A nanobody against ribosomal protein uL22

The surface we are looking at is mostly helical, with leucine, isoleucine and alanine side chains set among glutamates, aspartates and lysines. It belongs to the large ribosomal subunit protein uL22 of Thiobacillus denitrificans, and the binder covering it is a nanobody of 115 residues. All the structures and binding effects here are computed, and none has been measured.

Here is the target: MEVSAILRGTRLSAQKGRLVADQIRGLRVEKALNILAFSPKKGAGIIKKVLESAIANAEHNEGADIDALKVKTIYVDQGSVLKRFTARAKGRGNRISKPTCHITVTVGD

And here is the starting nanobody: QLQLVESGGGLVQAGGSMRLSCAASRNTDDLTVGWHRQAPGKQRELVAKIIVRFPRYADSVKGRFTISRDNTKNTVYLQMNSLKVEDTAVYYCAARDAVEDRYYWGQGTQVTVSS

Computed backbone of the complex, before any changes:
Amino acid sequence: MEVSAILRGTRLSAQKGRLVADQIRGLRVEKALNILAFSPKKGAGIIKKVLESAIANAEHNEGADIDALKVKTIYVDQGSVLKRFTARAKGRGNRISKPTCHITVTVGD
Amino acid sequence: QLQLVESGGGLVQAGGSMRLSCAASRNTDDLTVGWHRQAPGKQRELVAKIIVRFPRYADSVKGRFTISRDNTKNTVYLQMNSLKVEDTAVYYCAARDAVEDRYYWGQGTQVTVSS
């Protein structure tokens, strides 16, 4: 059985998201959660919430045993880039983009 | 270096309730914390654990026991209701560091359920 959760448009670059995703891919969810809870990276907190949602979905929808669940897949897609001009800074686009990404976590036994 | 200290055990009549406490020497949010028990002549068995925020229970205690965590006090609780004589055992608090693959154990607290 496989159950997914998706977070769309979070303020995190896809590159940074993938670094965290790579740390937990394929692990039992207990170990993955402990890694994410210990990590000081912003992406870890974000991905931890998505993983928790996938686990909750698996328990709610399928009656899954959390001890049997693994992170089957996790991938991070580049999202929209938010474009902004600084109101007073002529001739310099402030770093016009805040990168976003979409995070998909699938758990299964 | 993590120390776990159990408290709250004692004698209780069947059908009664008791709450066990497991005080940790540091924050355990990044660990799985739980309770195991060992009756005389039997192997130690898992009773309940909380994986970050997800509780799991042995079938024999589902619906009767509740595990909870108070992170402000670094304490995990086991609320035991509708106690049965077969719940008599020494109850041990355990914490698992799944990253380092290490276990930390408390010294145990006796729970005796009389009929």

Numbering runs sequentially along each chain, without an antibody scheme. In the starting model, the binder's CDR1 touches target Glu30, Ala37 and Phe38. CDR2 lies over target Leu33, Ile55 and Ile66 and pairs with nearby acids, while CDR3 meets the target between Glu30 and Ile35. Each variant is made from the best design so far, which I call the parent sequence, and mutations always name binder residues.

1. On this prediction, Arg56Asn/Ala98Val would make binding weaker. In CDR2, the salt bridge from binder Arg56 to target Asp65 becomes a hydrogen bond. In CDR3, the valine touches target Glu30 as well as Lys31, but binder Arg96 loses its salt bridge to that glutamate. Lost charge pairing is a plausible cost, though we cannot separate the mutations.

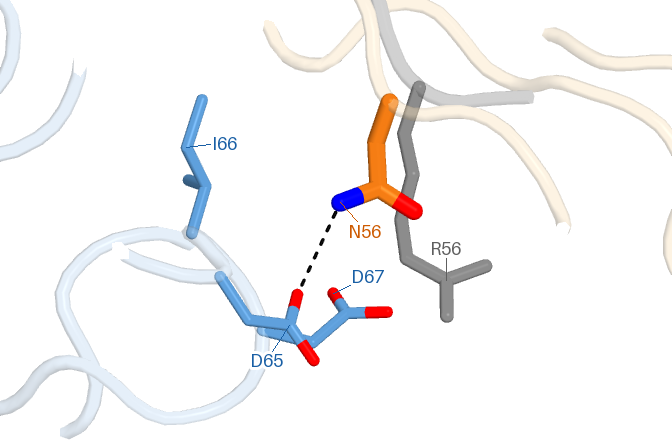
Arg56Asn beside target Asp65, Ile66 and Asp67, with the old side chain gray, the new one orange and the target's residues blue. In every panel, a dashed line is a polar contact in that particular model; the discussion ignores those that don't recur across predictions.

2. Relative to the parent sequence, Ile51His/Ala98Glu greatly weakens the predicted association. Binder Ile51, in CDR2, had rested against target Glu30 and Ile66, and binder Ala98 against target Lys31. With polar groups replacing these nonpolar ones, the nanobody cannot be placed reliably, so we have no new contacts to read.

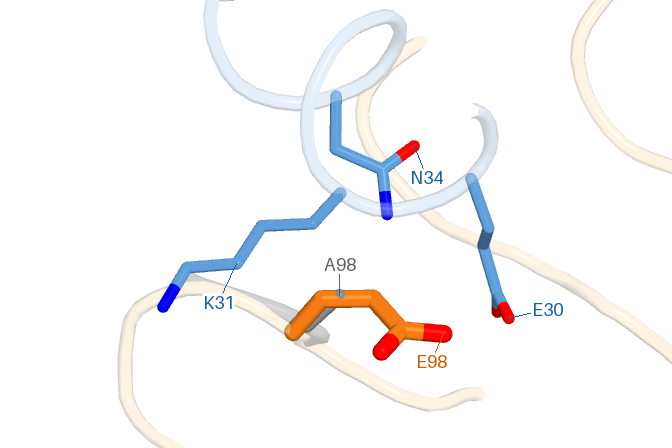
Ala98Glu, laid onto the parent's pose, near target Glu30, Lys31 and Asn34.

3. With Thr32Ile in place, modelled binding falls sharply. This CDR1 threonine donates a hydrogen bond to target Glu30. Isoleucine is bulkier and has no hydroxyl, and the model settles on no trustworthy arrangement. I infer that a small polar side chain matters here.

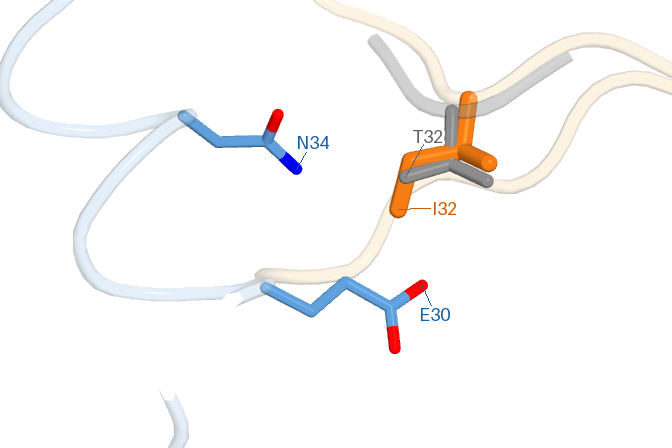
Thr32Ile beside target Glu30 and Asn34.

4. Swapped into the parent sequence, Asp30Thr/Phe54Leu is predicted to impair binding. Binder Phe54, in CDR2, spans target Leu33, Glu52, Ile55 and Ile66, whereas leucine reaches only Glu52. In CDR1, the threonine keeps target Phe38 but lets go of Ala37. Binder Arg53 and Arg56 also lose their salt bridges, so the ring may help seat the whole loop, although either mutation could contribute.

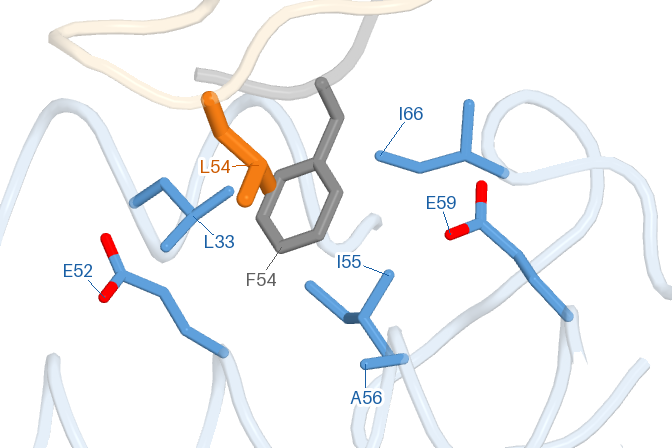
Phe54Leu among target Leu33, Glu52, Ile55 and Ile66.

5. With Arg96Asn/Val99Met, computed binding is weaker than for the parent sequence. Both sit in CDR3. Asparagine offers target Glu30 a hydrogen bond where arginine had a salt bridge, and methionine keeps valine's contact with target Ile35 but not with Asn34. Either loss might outweigh a new contact between binder Leu31 and target Phe38.

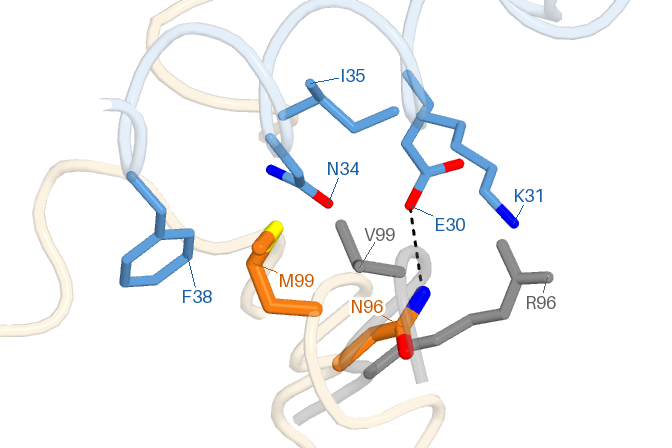
Arg96Asn/Val99Met with target Glu30, Asn34, Ile35 and Phe38.

6. On this prediction, Ile51His alone would make binding far weaker. As in variant 2, no dependable complex emerges, so the histidine is enough to do that damage. Its flat, polar ring probably fits poorly where isoleucine nestles against target Glu30 and Ile66. The effect of Ala98Glu by itself stays unknown.

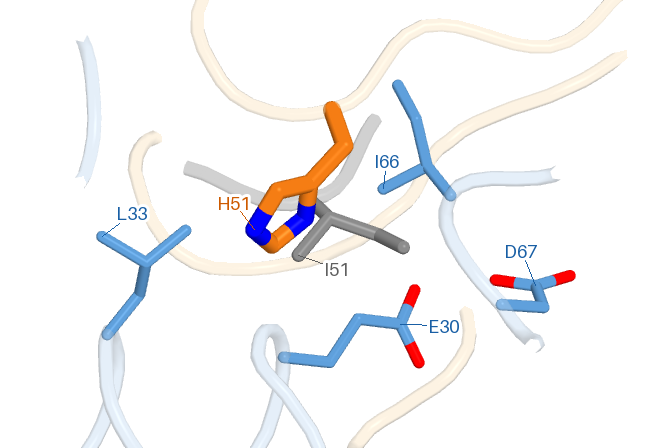
Ile51His among target Glu30, Leu33, Ile66 and Asp67.

7. Relative to the parent sequence, Arg53Glu weakens the modelled association. This CDR2 arginine lies along target Glu52 and forms a salt bridge with it. The mutation puts one negative charge near another, and repulsion is the likely penalty. Binder Asp30 also slips off target Ala37. Our parent is still the starting design.

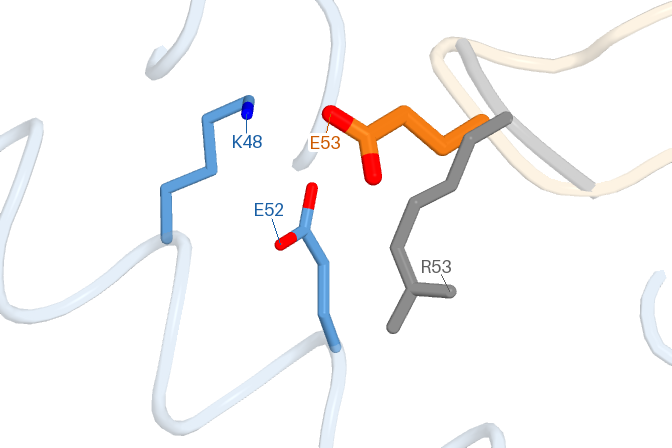
Arg53Glu near target Lys48 and Glu52.

8. With Arg53Ile in place, predicted binding rises. Isoleucine gives up the salt bridge but still leans on target Glu52, and binder Ala98 gains contact with target Glu30. So position 53 needs no positive charge. Taking the glutamate result too, I suspect that compact nonpolar packing suits this spot better than either charge. This variant becomes the parent sequence.

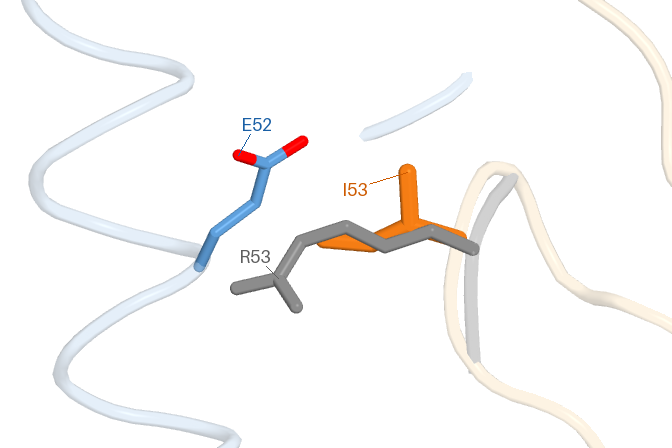
Arg53Ile beside target Glu52.

9. Swapped into the parent sequence, Val52Ile/Ala98Val impairs computed binding. In CDR2, isoleucine keeps target Leu33 and adds Asn34. Binder Val98 also presses on that asparagine, but the backbone hydrogen bonds to it from binder positions 30 and 98 disappear, as does the salt bridge from binder Arg96 to target Glu30. The added bulk may be displacing polar contacts.

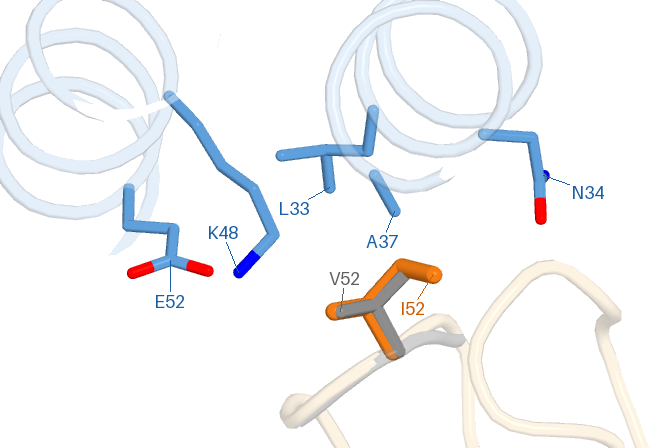
Val52Ile with target Leu33, Asn34, Lys48 and Glu52.

10. With Val52Ser/Arg96Tyr, predicted binding is far stronger than for the parent sequence. Serine still touches target Leu33 and adds hydrogen bonds to target Lys48 and Glu52, which valine's side chain cannot make. Tyrosine lies against target Glu30 in place of arginine's salt bridge. This comparison cannot divide the credit, and we carry both mutations forward.

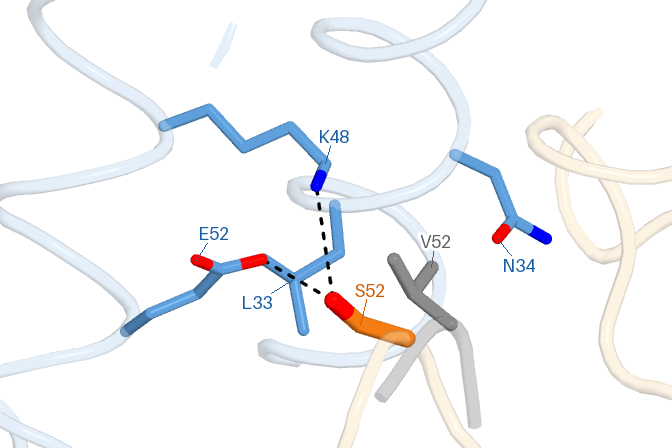
Val52Ser with target Leu33, Asn34, Lys48 and Glu52.

11. On this prediction, Ser52Arg/Tyr96Asn would make binding much weaker. Arginine trades serine's hydrogen bonds for a salt bridge to target Glu52, but brings its positive charge close to target Lys48. Asparagine only grazes target Glu30 and Asn34, giving up tyrosine's packing. Repulsion and lost contact may both count.

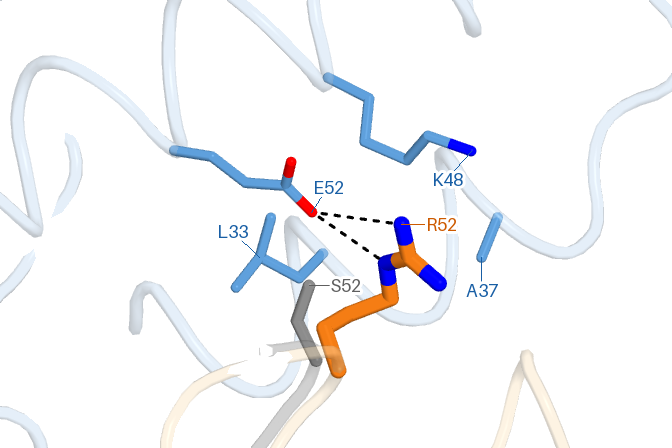
Ser52Arg among target Leu33, Ala37, Lys48 and Glu52.

12. Relative to the parent sequence, Phe54Met/Arg56Trp greatly weakens the computed association. In this parent the phenylalanine covers target Glu52, Ile55, Ala56 and Ile66, and methionine retains only Ile55. Tryptophan hydrogen-bonds to target Asp65 but cannot reproduce arginine's salt bridges to Asp65 and Asp67. CDR2 thus gives up nonpolar coverage and charge pairing together, which may explain the size of the drop.

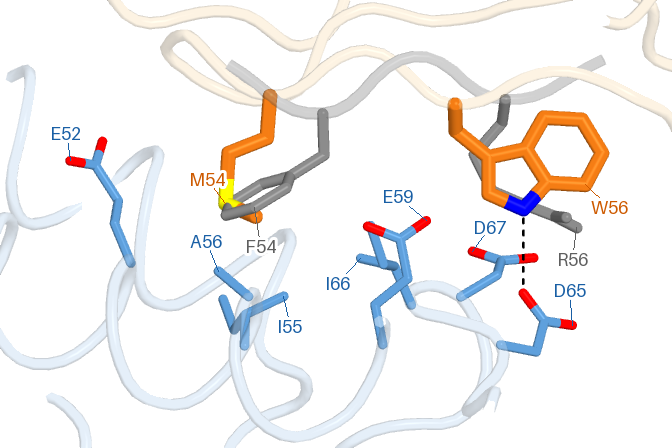
Phe54Met/Arg56Trp with target Glu52, Ile55, Asp65, Ile66 and Asp67.

13. With Arg56Lys/Asp97Asn in place, modelled binding rises. Lysine preserves the salt bridges to target Asp65 and Asp67, though it loses contact with Ile66. Binder position 97, in CDR3, hardly meets target Asn34 before or after, but its neighbour Ala98 gains a backbone hydrogen bond to that residue. That bond may help, as may shedding a negative charge near an acidic surface, but neither mutation is tested alone. Both join the parent sequence.

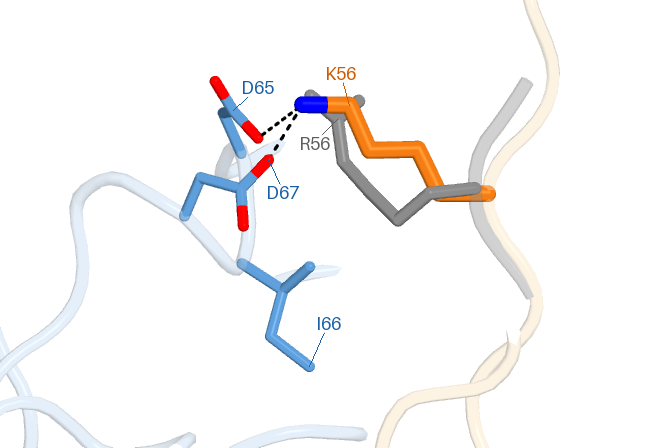
Arg56Lys beside target Asp65, Ile66 and Asp67.

14. Swapped into the parent sequence, Ser52Val is predicted to impair binding. Valine maintains the contact with target Leu33 but loses the hydrogen bonds to target Lys48 and Glu52. Here position 52 changes alone, so we can say that serine contributes in its own right, probably through its hydroxyl. The serine stays.

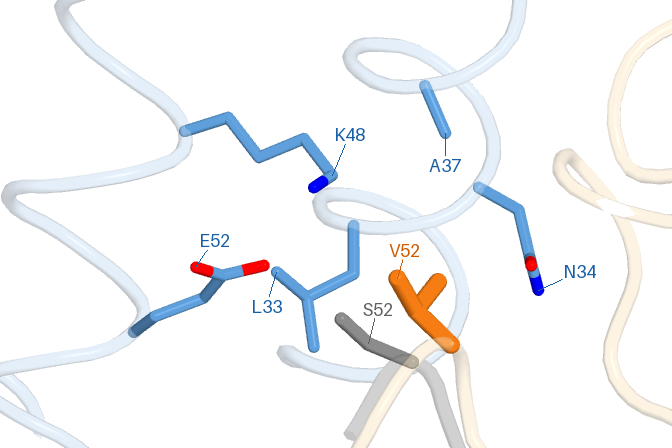
Ser52Val with target Leu33, Asn34, Lys48 and Glu52.

15. With Lys49Thr/Ile51Arg, expected binding is far weaker than for the parent sequence. Binder Lys49, in CDR2, had paired with target Asp67, and threonine finds no lasting partner. Arginine keeps isoleucine's contacts with target Glu30 and Ile66 and adds salt bridges to Glu30 and Asp67, so the contacts alone do not explain so large a loss. Perhaps burying a polar group at position 51 is costly, as histidine also suggests.

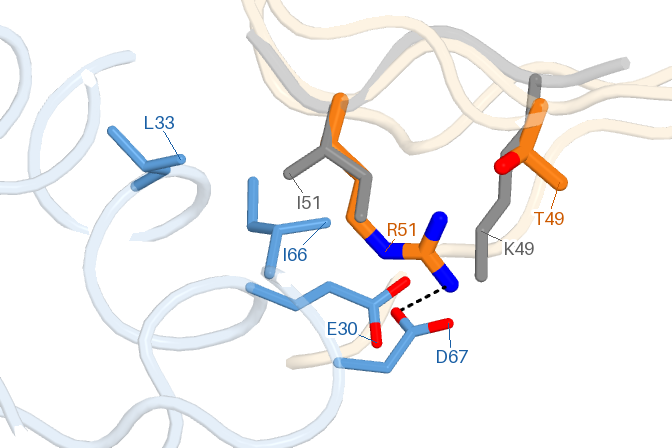
Lys49Thr/Ile51Arg among target Glu30, Leu33, Ile66 and Asp67.

16. On this prediction, Asp29Phe would leave binding about the same. This CDR1 position only brushes target Ala37, whether it holds aspartate or phenylalanine. Even a large change in chemistry presumably matters little with so slight a contact, and we keep the parent sequence.

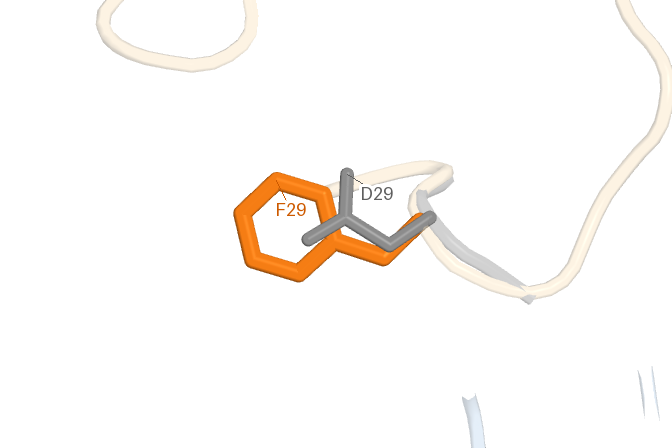
Asp29Phe, with no target residue near enough to be drawn.

The best design overall is therefore variant 13, which carries Val52Ser/Arg53Ile/Arg56Lys/Arg96Tyr/Asp97Asn. It is predicted to bind far better than the starting nanobody, and its interface is modelled with confidence.

Here is its sequence: QLQLVESGGGLVQAGGSMRLSCAASRNTDDLTVGWHRQAPGKQRELVAKIISIFPKYADSVKGRFTISRDNTKNTVYLQMNSLKVEDTAVYYCAAYNAVEDRYYWGQGTQVTVSS

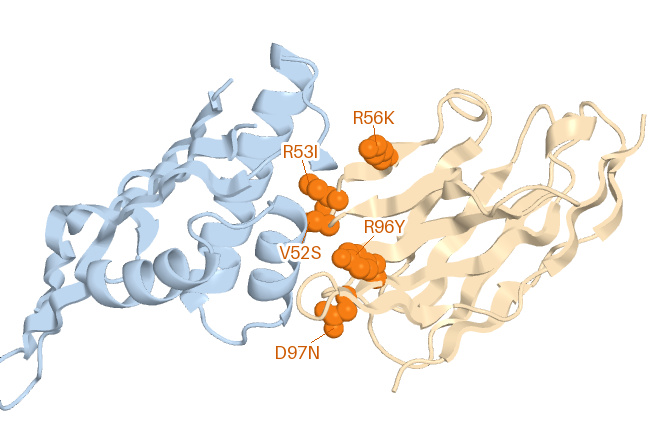
The whole final complex, with the target pale blue, the binder pale orange and the side chains that differ from the start as orange spheres.

So what does this target want from a binder? The predictions favor a nonpolar core in CDR2, with binder Ile51 against target Glu30 and Ile66, the ring of binder Phe54 across target Glu52, Ile55, Ala56 and Ile66, and binder Ile53 along target Glu52. Around that core they favor small hydroxyl side chains: binder Thr32 for target Glu30, and binder Ser52 for target Lys48 and Glu52. They also favor positive charges at binder positions 49 and 56, facing the target's Asp65 and Asp67 patch, and a CDR3 with Tyr96, Asn97 and a small Ala98. The case for positions 32, 51, 52 and 53 rests on single mutations, while the rest comes from paired changes and is less certain.

The predictions argue against histidine at binder position 51, isoleucine at 32 and an acid at 53. More tentatively, they disfavor arginine at 51, extra bulk at 52 or 98, and losing the ring at 54 or the charge at 56. And a salt bridge is no guarantee of stronger predicted binding: at binder positions 53 and 96, the favored design meets the target's glutamates with uncharged side chains that simply lie against them.